# Changing a minibinder's side chains against a DUF2794 domain

A tyrosine marks the place where a strand of the target meets a patch of hydrophobic side chains on a neighbouring helix. The target is a DUF2794 domain-containing protein from Alphaproteobacteria, possibly one domain of it, and the binder has 64 residues. Every structure and every effect on binding here is computed, not measured.

Target sequence: MVNLITLKGSRHTSHKLLFSKTELTKILNAYSNGVIKDHWRDYAIDQTGKISIFSIFKNSREKATFCITKRRESNKKLERFSLEYRLRTVEVSSNLDKILKRLENMPKLLKN

Starting binder: NKLKKMIKEVNKDFAKLYLKFIDGEFNEKLLEKFIKKYSKDFKIEVFYKKDKDKYSFRVYLEPK

Modelled complex:
Amino acid sequence: MVNLITLKGSRHTSHKLLFSKTELTKILNAYSNGVIKDHWRDYAIDQTGKISIFSIFKNSREKATFCITKRRESNKKLERFSLEYRLRTVEVSSNLDKILKRLENMPKLLKN
Amino acid sequence: NKLKKMIKEVNKDFAKLYLKFIDGEFNEKLLEKFIKKYSKDFKIEVFYKKDKDKYSFRVYLEPK
Repeated sequence: MVNLITLKGSRHTSHKLLFSKTELTKILNAYSNGVIKDHWRDYAIDQTGKISIFSIFKNSREKATFCITKRRESNKKLERFSLEYRLRTVEVSSNLDKILKRLENMPKLLKN
Repeated sequence: NKLKKMIKEVNKDFAKLYLKFIDGEFNEKLLEKFIKKYSKDFKIEVFYKKDKDKYSFRVYLEPK
């Protein structure tokens, strides 16, 4: 049996919420500045249902230190990002740049 | 600045690869090619998992 992957007769992926290419590139660039500064080494991207999560790990054996979550509000079809530090929400915005600016400023606070 | 430029290229290529994975156009040869391209300059490991409605990537990236 041959599995044919049909390119887009319809928007089957419209059920998923993904970081766009631009969004993911911005997130990865912000992450990589932390790699250069030796703040962290690995990340994960998880997509399920109507949520995508970019998780940043200071220690591969621990829970994620930061999570950037993209969610869609069902009643308005608006997309919203959140930044979590150790499971506490520290920033929520529809503007990803605001989230990433907050992330950029937080490594100074991580020295302990 | 050379490291910063190199990382930007890594990120651009990975974003493209990730989106192909989600769209179902991913294959392991593309992942191997990506890792091989950058492994001279980085320690890089990639793990991925796809279930019906759940997609995961885990990436380790360290400059050498």

The binder's second strand pairs with the target's strand through backbone hydrogen bonds to Arg41, Tyr43 (that tyrosine), Ile45 and Gln47. The binder's first helix lies along the target's Leu24, Leu28, Ser32 and Ile36. Each trial alters the best design so far, called the parent, and is compared with it.

## Trial 1: I7M + F14H + E25L

With I7M + F14H + E25L, predicted binding is far weaker. In the parent's first helix, Ile7 rests against the target's Ser32 and Ile36, and Phe14 against its Leu28, Tyr43 and Ile45; binder loop residue Glu25 has no lasting contact. The variant cannot be placed reliably. A polar histidine may suit that greasy patch poorly, but the three changes cannot be separated, and all are dropped.

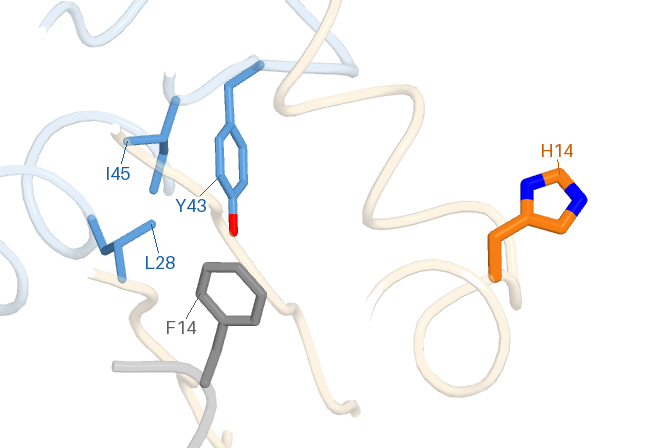
F14H, laid onto the parent's pose near the target's Leu28, Tyr43 and Ile45, with the old side chain gray, the new one orange and target residues blue. In every panel, a dashed line is a polar contact in that particular model; the text counts only contacts that most of the models share.

## Trial 2: K54Y

K54Y leaves predicted binding essentially unchanged. On the binder's second strand, Lys54 only grazes the target's Gln47 and Thr48, whereas tyrosine lies against its Asp46 and hydrogen-bonds to it. A new contact need not bring a gain, and the parent stays.

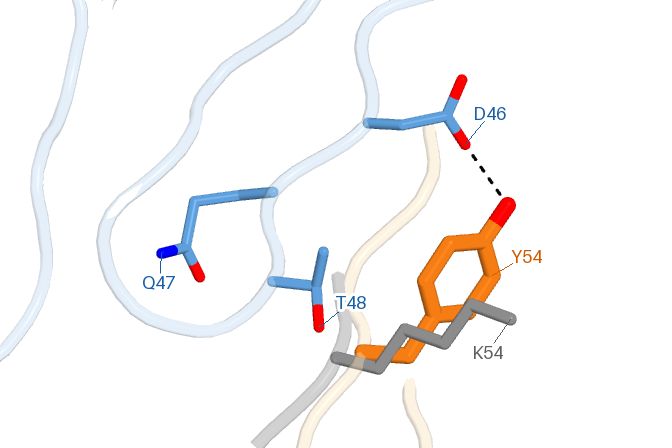
K54Y beside the target's Asp46, Gln47 and Thr48.

## Trial 3: L3F + S56D

The L3F + S56D variant scores below the parent. The binder's Leu3, in the first helix, touches the target's Ile36, and Ser56, in the second strand, hydrogen-bonds to its Asp46. The variant's position is uncertain. Repulsion between two aspartates is a plausible cause, though the bulkier phenylalanine could also contribute. Neither change is kept.

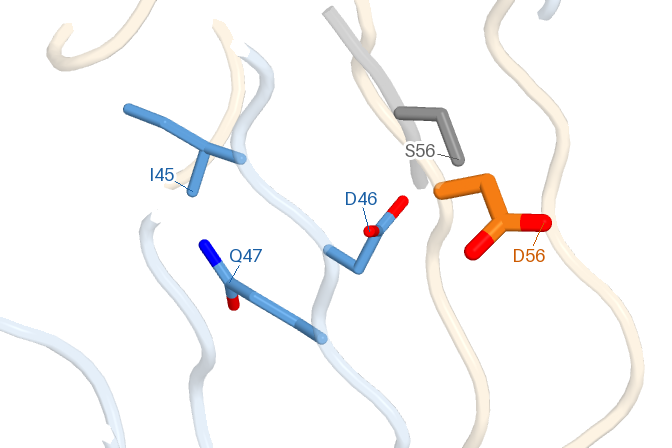
S56D near the target's Ile45, Asp46 and Gln47.

## Trial 4: D23N

Predicted affinity holds about level with D23N. Asp23, at the end of the binder's first helix, brushes the target's Lys8 and Thr13, and asparagine makes no persistent contact. The charge seems to matter little here, and the parent is retained.

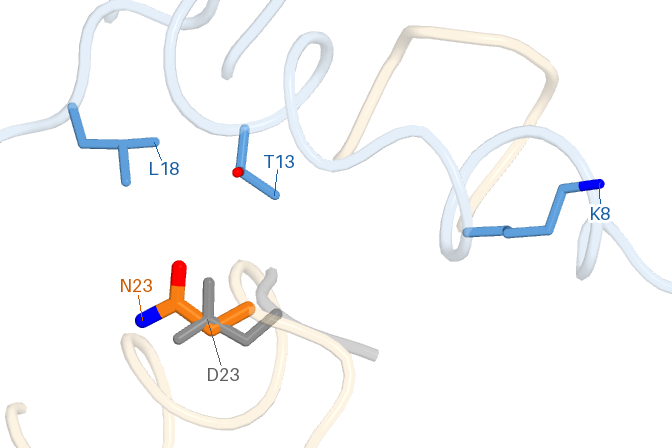
D23N with the target's Lys8, Thr13 and Leu18.

## Trial 5: L19F + I22T + F57L

L19F + I22T + F57L scores about the same as the parent. In the binder's first helix, Phe19 reaches the target's Leu24 as well as Lys21, and Thr22 keeps contact with its Leu18 while adding a backbone hydrogen bond to its Lys16. The binder's Leu57 preserves strand pairing with the target's Ile45, but its Asn11 loses a hydrogen bond to the target's Asn29. Gains and losses may cancel, and nothing carries forward.

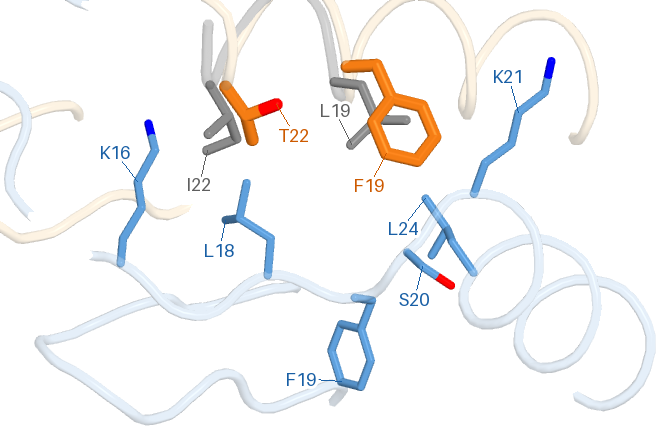
L19F and I22T near the target's Lys16, Leu18, Lys21 and Leu24.

## Trial 6: G24L + E25F

G24L + E25F makes no appreciable difference to predicted binding. Both positions lie in the loop after the binder's first helix, and neither engages the target consistently before or after. Hydrophobic bulk apparently offers little without a surface to cover, and the parent stands.

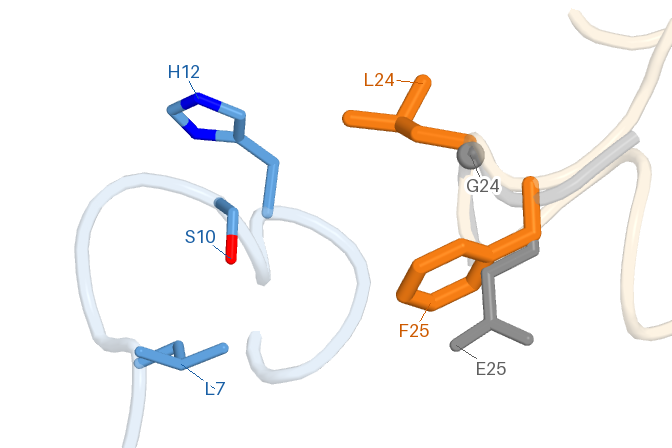
G24L and E25F with the target's Leu7, Ser10 and His12.

## Trial 7: F14L + D41Y

Predicted binding is stronger with F14L + D41Y. In the binder's first helix, Phe14 sits against the target's Leu28, Tyr43 and Ile45, while the smaller leucine only skims Leu28 and Tyr43. Position 41, in the binder's second helix, has no stable target contact as either residue. The contacts do not explain the gain, and neither change can be credited alone. Both enter the new parent.

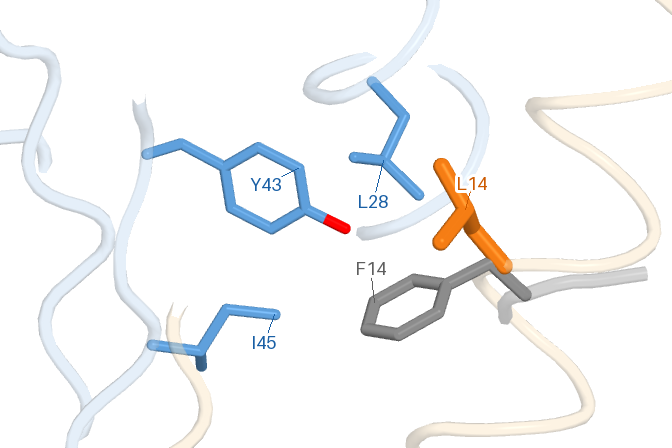
F14L facing the target's Leu28, Tyr43 and Ile45.

## Trial 8: Y55K

Y55K lowers predicted affinity. Tyr55, on the binder's second strand, leans against the target's Lys16 and hydrogen-bonds to it. Lysine keeps the backbone pairing with the target's Gln47 but brings a positive charge close to Lys16, and the binder's Asn11 loses its hydrogen bond to the backbone of the target's Leu28. Losing the ring probably costs something, and repulsion may add to it. Tyrosine stays.

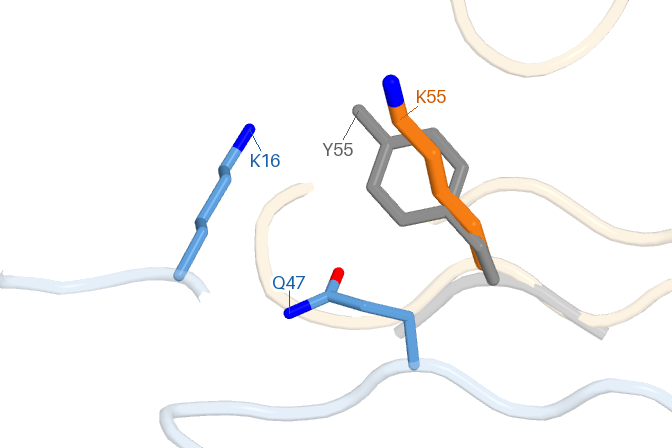
Y55K beside the target's Lys16 and Gln47.

## Trial 9: R58V

The R58V variant scores far below the parent. From the binder's second strand, Arg58 forms a salt bridge with the target's Asp42, lies across its Ala44 and Phe57, and hydrogen-bonds to its Ser60 backbone. Valine reaches only Ala44, and the pairing between the binder's Leu61 and the target's Arg41 also disappears. Arginine's length and charge both appear to matter, so it remains.

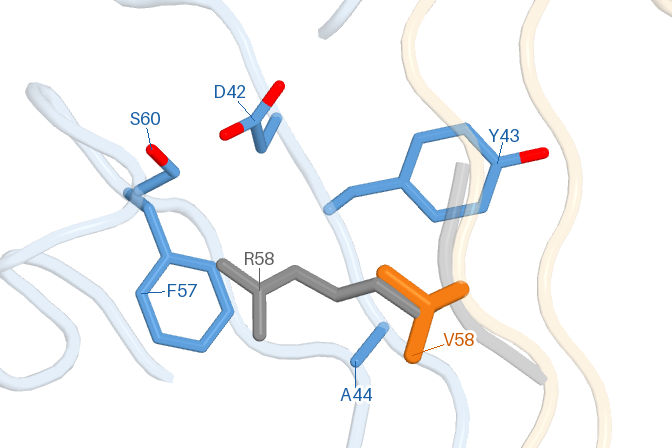
R58V among the target's Asp42, Ala44, Phe57 and Ser60.

## Trial 10: L19Y

Predicted binding is improved by L19Y. Leu19, in the binder's first helix, contacts the target's Lys21. Tyrosine also covers the target's Leu24 and hydrogen-bonds to the backbone of its Phe19, Ser20 and Lys21. Phenylalanine reached Lys21 and Leu24 in trial 5 without a gain, which suggests that the hydroxyl is responsible, although that trial included other changes. Tyr19 joins the parent.

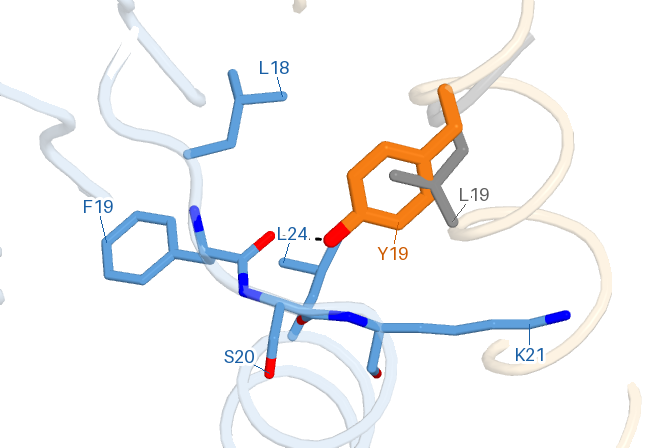
L19Y beside the target's Phe19, Ser20, Lys21 and Leu24.

## Trial 11: F47E

With F47E, predicted affinity is about unchanged. Position 47, on the binder's first strand, has no regular target contact in either form. Elsewhere, the binder's Leu3 and Arg58 stop nestling against the target's Ile36 and Asp42, respectively, at no evident cost. The change is not adopted.

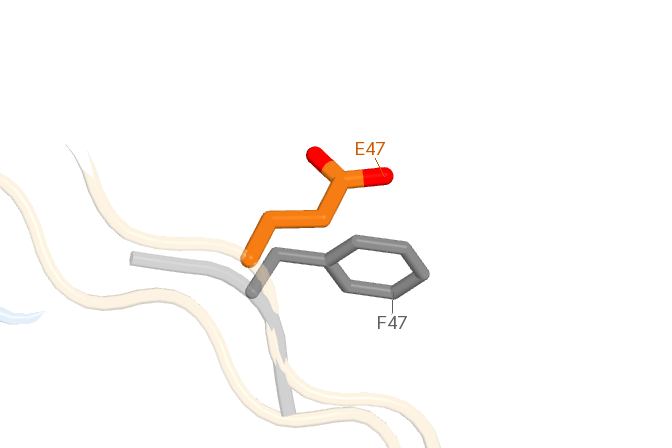
F47E, with no target residue close enough to be drawn.

## Trial 12: F57K

F57K weakens predicted binding. Like the binder's Phe57, lysine pairs through its backbone with the target's Ile45, and it adds a hydrogen bond and close contact with the target's Tyr43. However, the binder's Leu3, Asn11 and Tyr18 lose contacts with the target's Ile36, Leu28 backbone and Leu24, respectively. A hydrophobic residue at this strand position may help seat the first helix, consistent with leucine being tolerated in trial 5. Phenylalanine is kept.

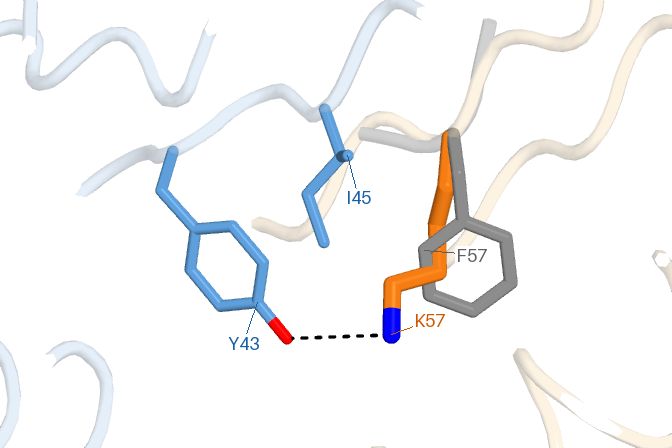
F57K next to the target's Tyr43 and Ile45.

## Trial 13: K8F

The K8F variant scores level with the parent. Lys8, in the binder's first helix, makes only glancing contact with the target's Asn29, and phenylalanine finds no lasting partner. The binder's Leu3 also slips off the target's Ile36. The ring seems to add nothing beside this polar residue, and lysine stays.

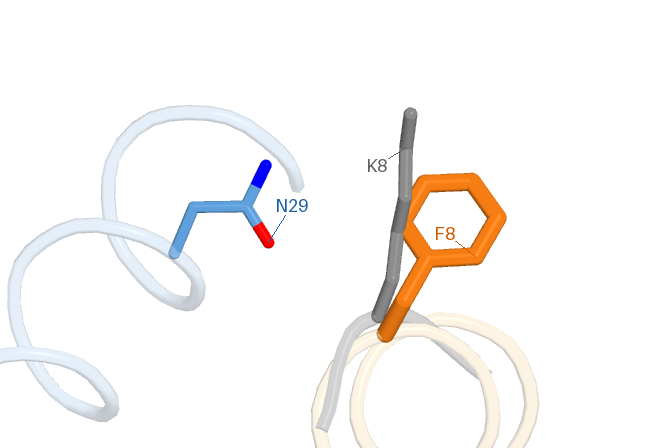
K8F near the target's Asn29.

## Trial 14: Y55L

Predicted binding is reduced with Y55L. Leucine preserves the binder strand's contact with the target's Lys16 and its pairing with Gln47. The binder's Ile7 even gains contact with the target's Val35, and its Asp53 a backbone hydrogen bond to the target's Thr48, so the contacts do not account for the decline. Since lysine also fell short, the position seems to prefer tyrosine's broad ring, which is retained.

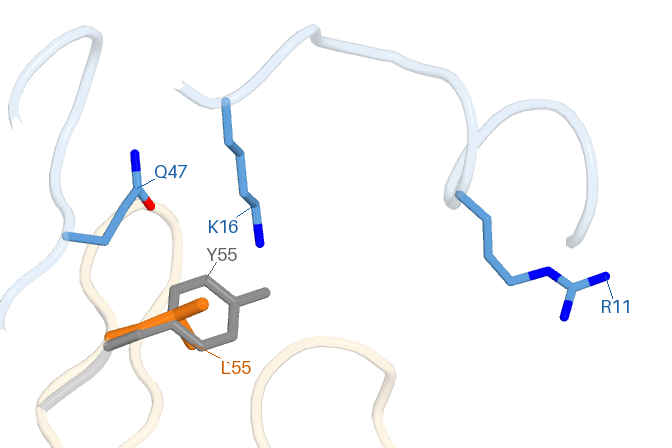
Y55L with the target's Arg11, Lys16 and Gln47.

## Trial 15: A15Q + K52G + K54Y

Predicted affinity is higher with A15Q + K52G + K54Y. In the binder's first helix, Gln15 keeps alanine's contact with the target's Leu24 and adds hydrogen bonds to its Thr25 and Lys21 backbone. Binder loop position 52 stays clear of the target, while Tyr54 hydrogen-bonds to the target's Asp46 and rests against Asp46 and Thr48.

The binder's Asp53 gains a hydrogen bond to the target's Gly49 backbone, while its Asn11 loses the one to the Leu28 backbone and its Arg58 fits less closely against Asp42. K54Y alone was neutral in an earlier parent, so glutamine's reach or glycine's flexibility may contribute, but neither is isolated. All three changes carry forward.

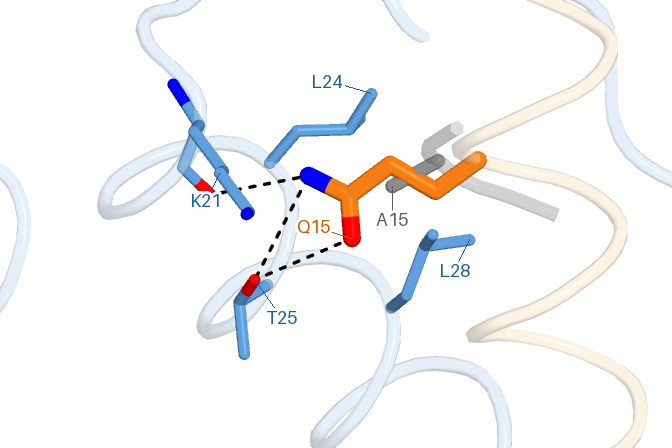
A15Q near the target's Lys21, Leu24, Thr25 and Leu28.

## Trial 16: N11V

The N11V variant scores above the parent. Asn11, in the binder's first helix, touches the target's Leu28 and hydrogen-bonds to its Ser32. Valine gives up that bond and settles against the target's Leu28 and Tyr31. The binder's Gln15 now also reaches Leu28, and its Asp53 hydrogen-bonds to the target's Thr48. A nonpolar side chain probably suits this hydrophobic surface better than an amide does, and valine is kept.

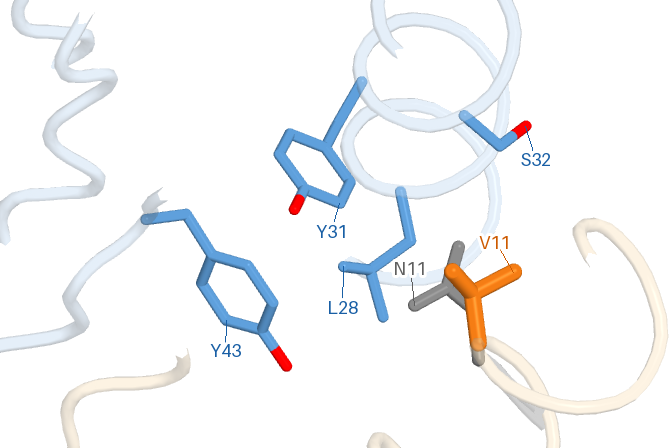
N11V among the target's Leu28, Tyr31, Ser32 and Tyr43.

## The resulting design

The best design overall carries N11V + F14L + A15Q + L19Y + D41Y + K52G + K54Y. Its predicted binding is far stronger than the starting binder's, and its interface is modelled with confidence.

Final binder: NKLKKMIKEVVKDLQKLYYKFIDGEFNEKLLEKFIKKYSKYFKIEVFYKKDGDYYSFRVYLEPK

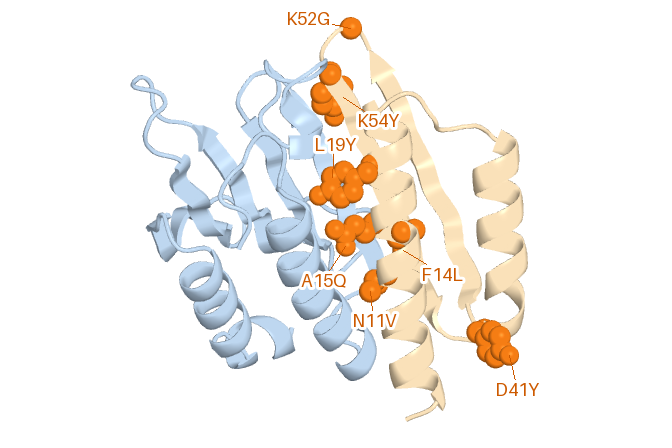
The final complex, with the target pale blue, the binder pale orange and the side chains that differ from the start as orange spheres.

## What this target wants from a binder

The predictions favor a strand that pairs, through binder positions 55, 57, 59 and 61, with the target's Gln47, Ile45, Tyr43 and Arg41. Along it, they favor arginine at 58 facing the target's Asp42, tyrosine at 55 against its Lys16, and a hydrophobic residue at 57. The binder's Ser56 and Tyr54 supply neutral hydrogen-bonding partners for the target's Asp46, though Tyr54 brings no gain by itself.

On the binder's helix, the predictions favor a small hydrophobic residue at 11 against the target's Leu28 and Tyr31, and tyrosine at 19 to reach the target's backbone from Phe19 to Lys21. Leucine at 14 and glutamine at 15 also fit, but their support comes from combined changes. The binder's Ile7 and Tyr18 cover hydrophobic target surface on either side.

The predictions argue against replacing the binder's Arg58 with a short nonpolar residue, putting lysine or leucine at 55, or putting lysine at 57. More tentatively, they disfavor an acid at 56 and histidine at 14. Hydrophobic bulk added alone where the target offers no partner brings no predicted benefit.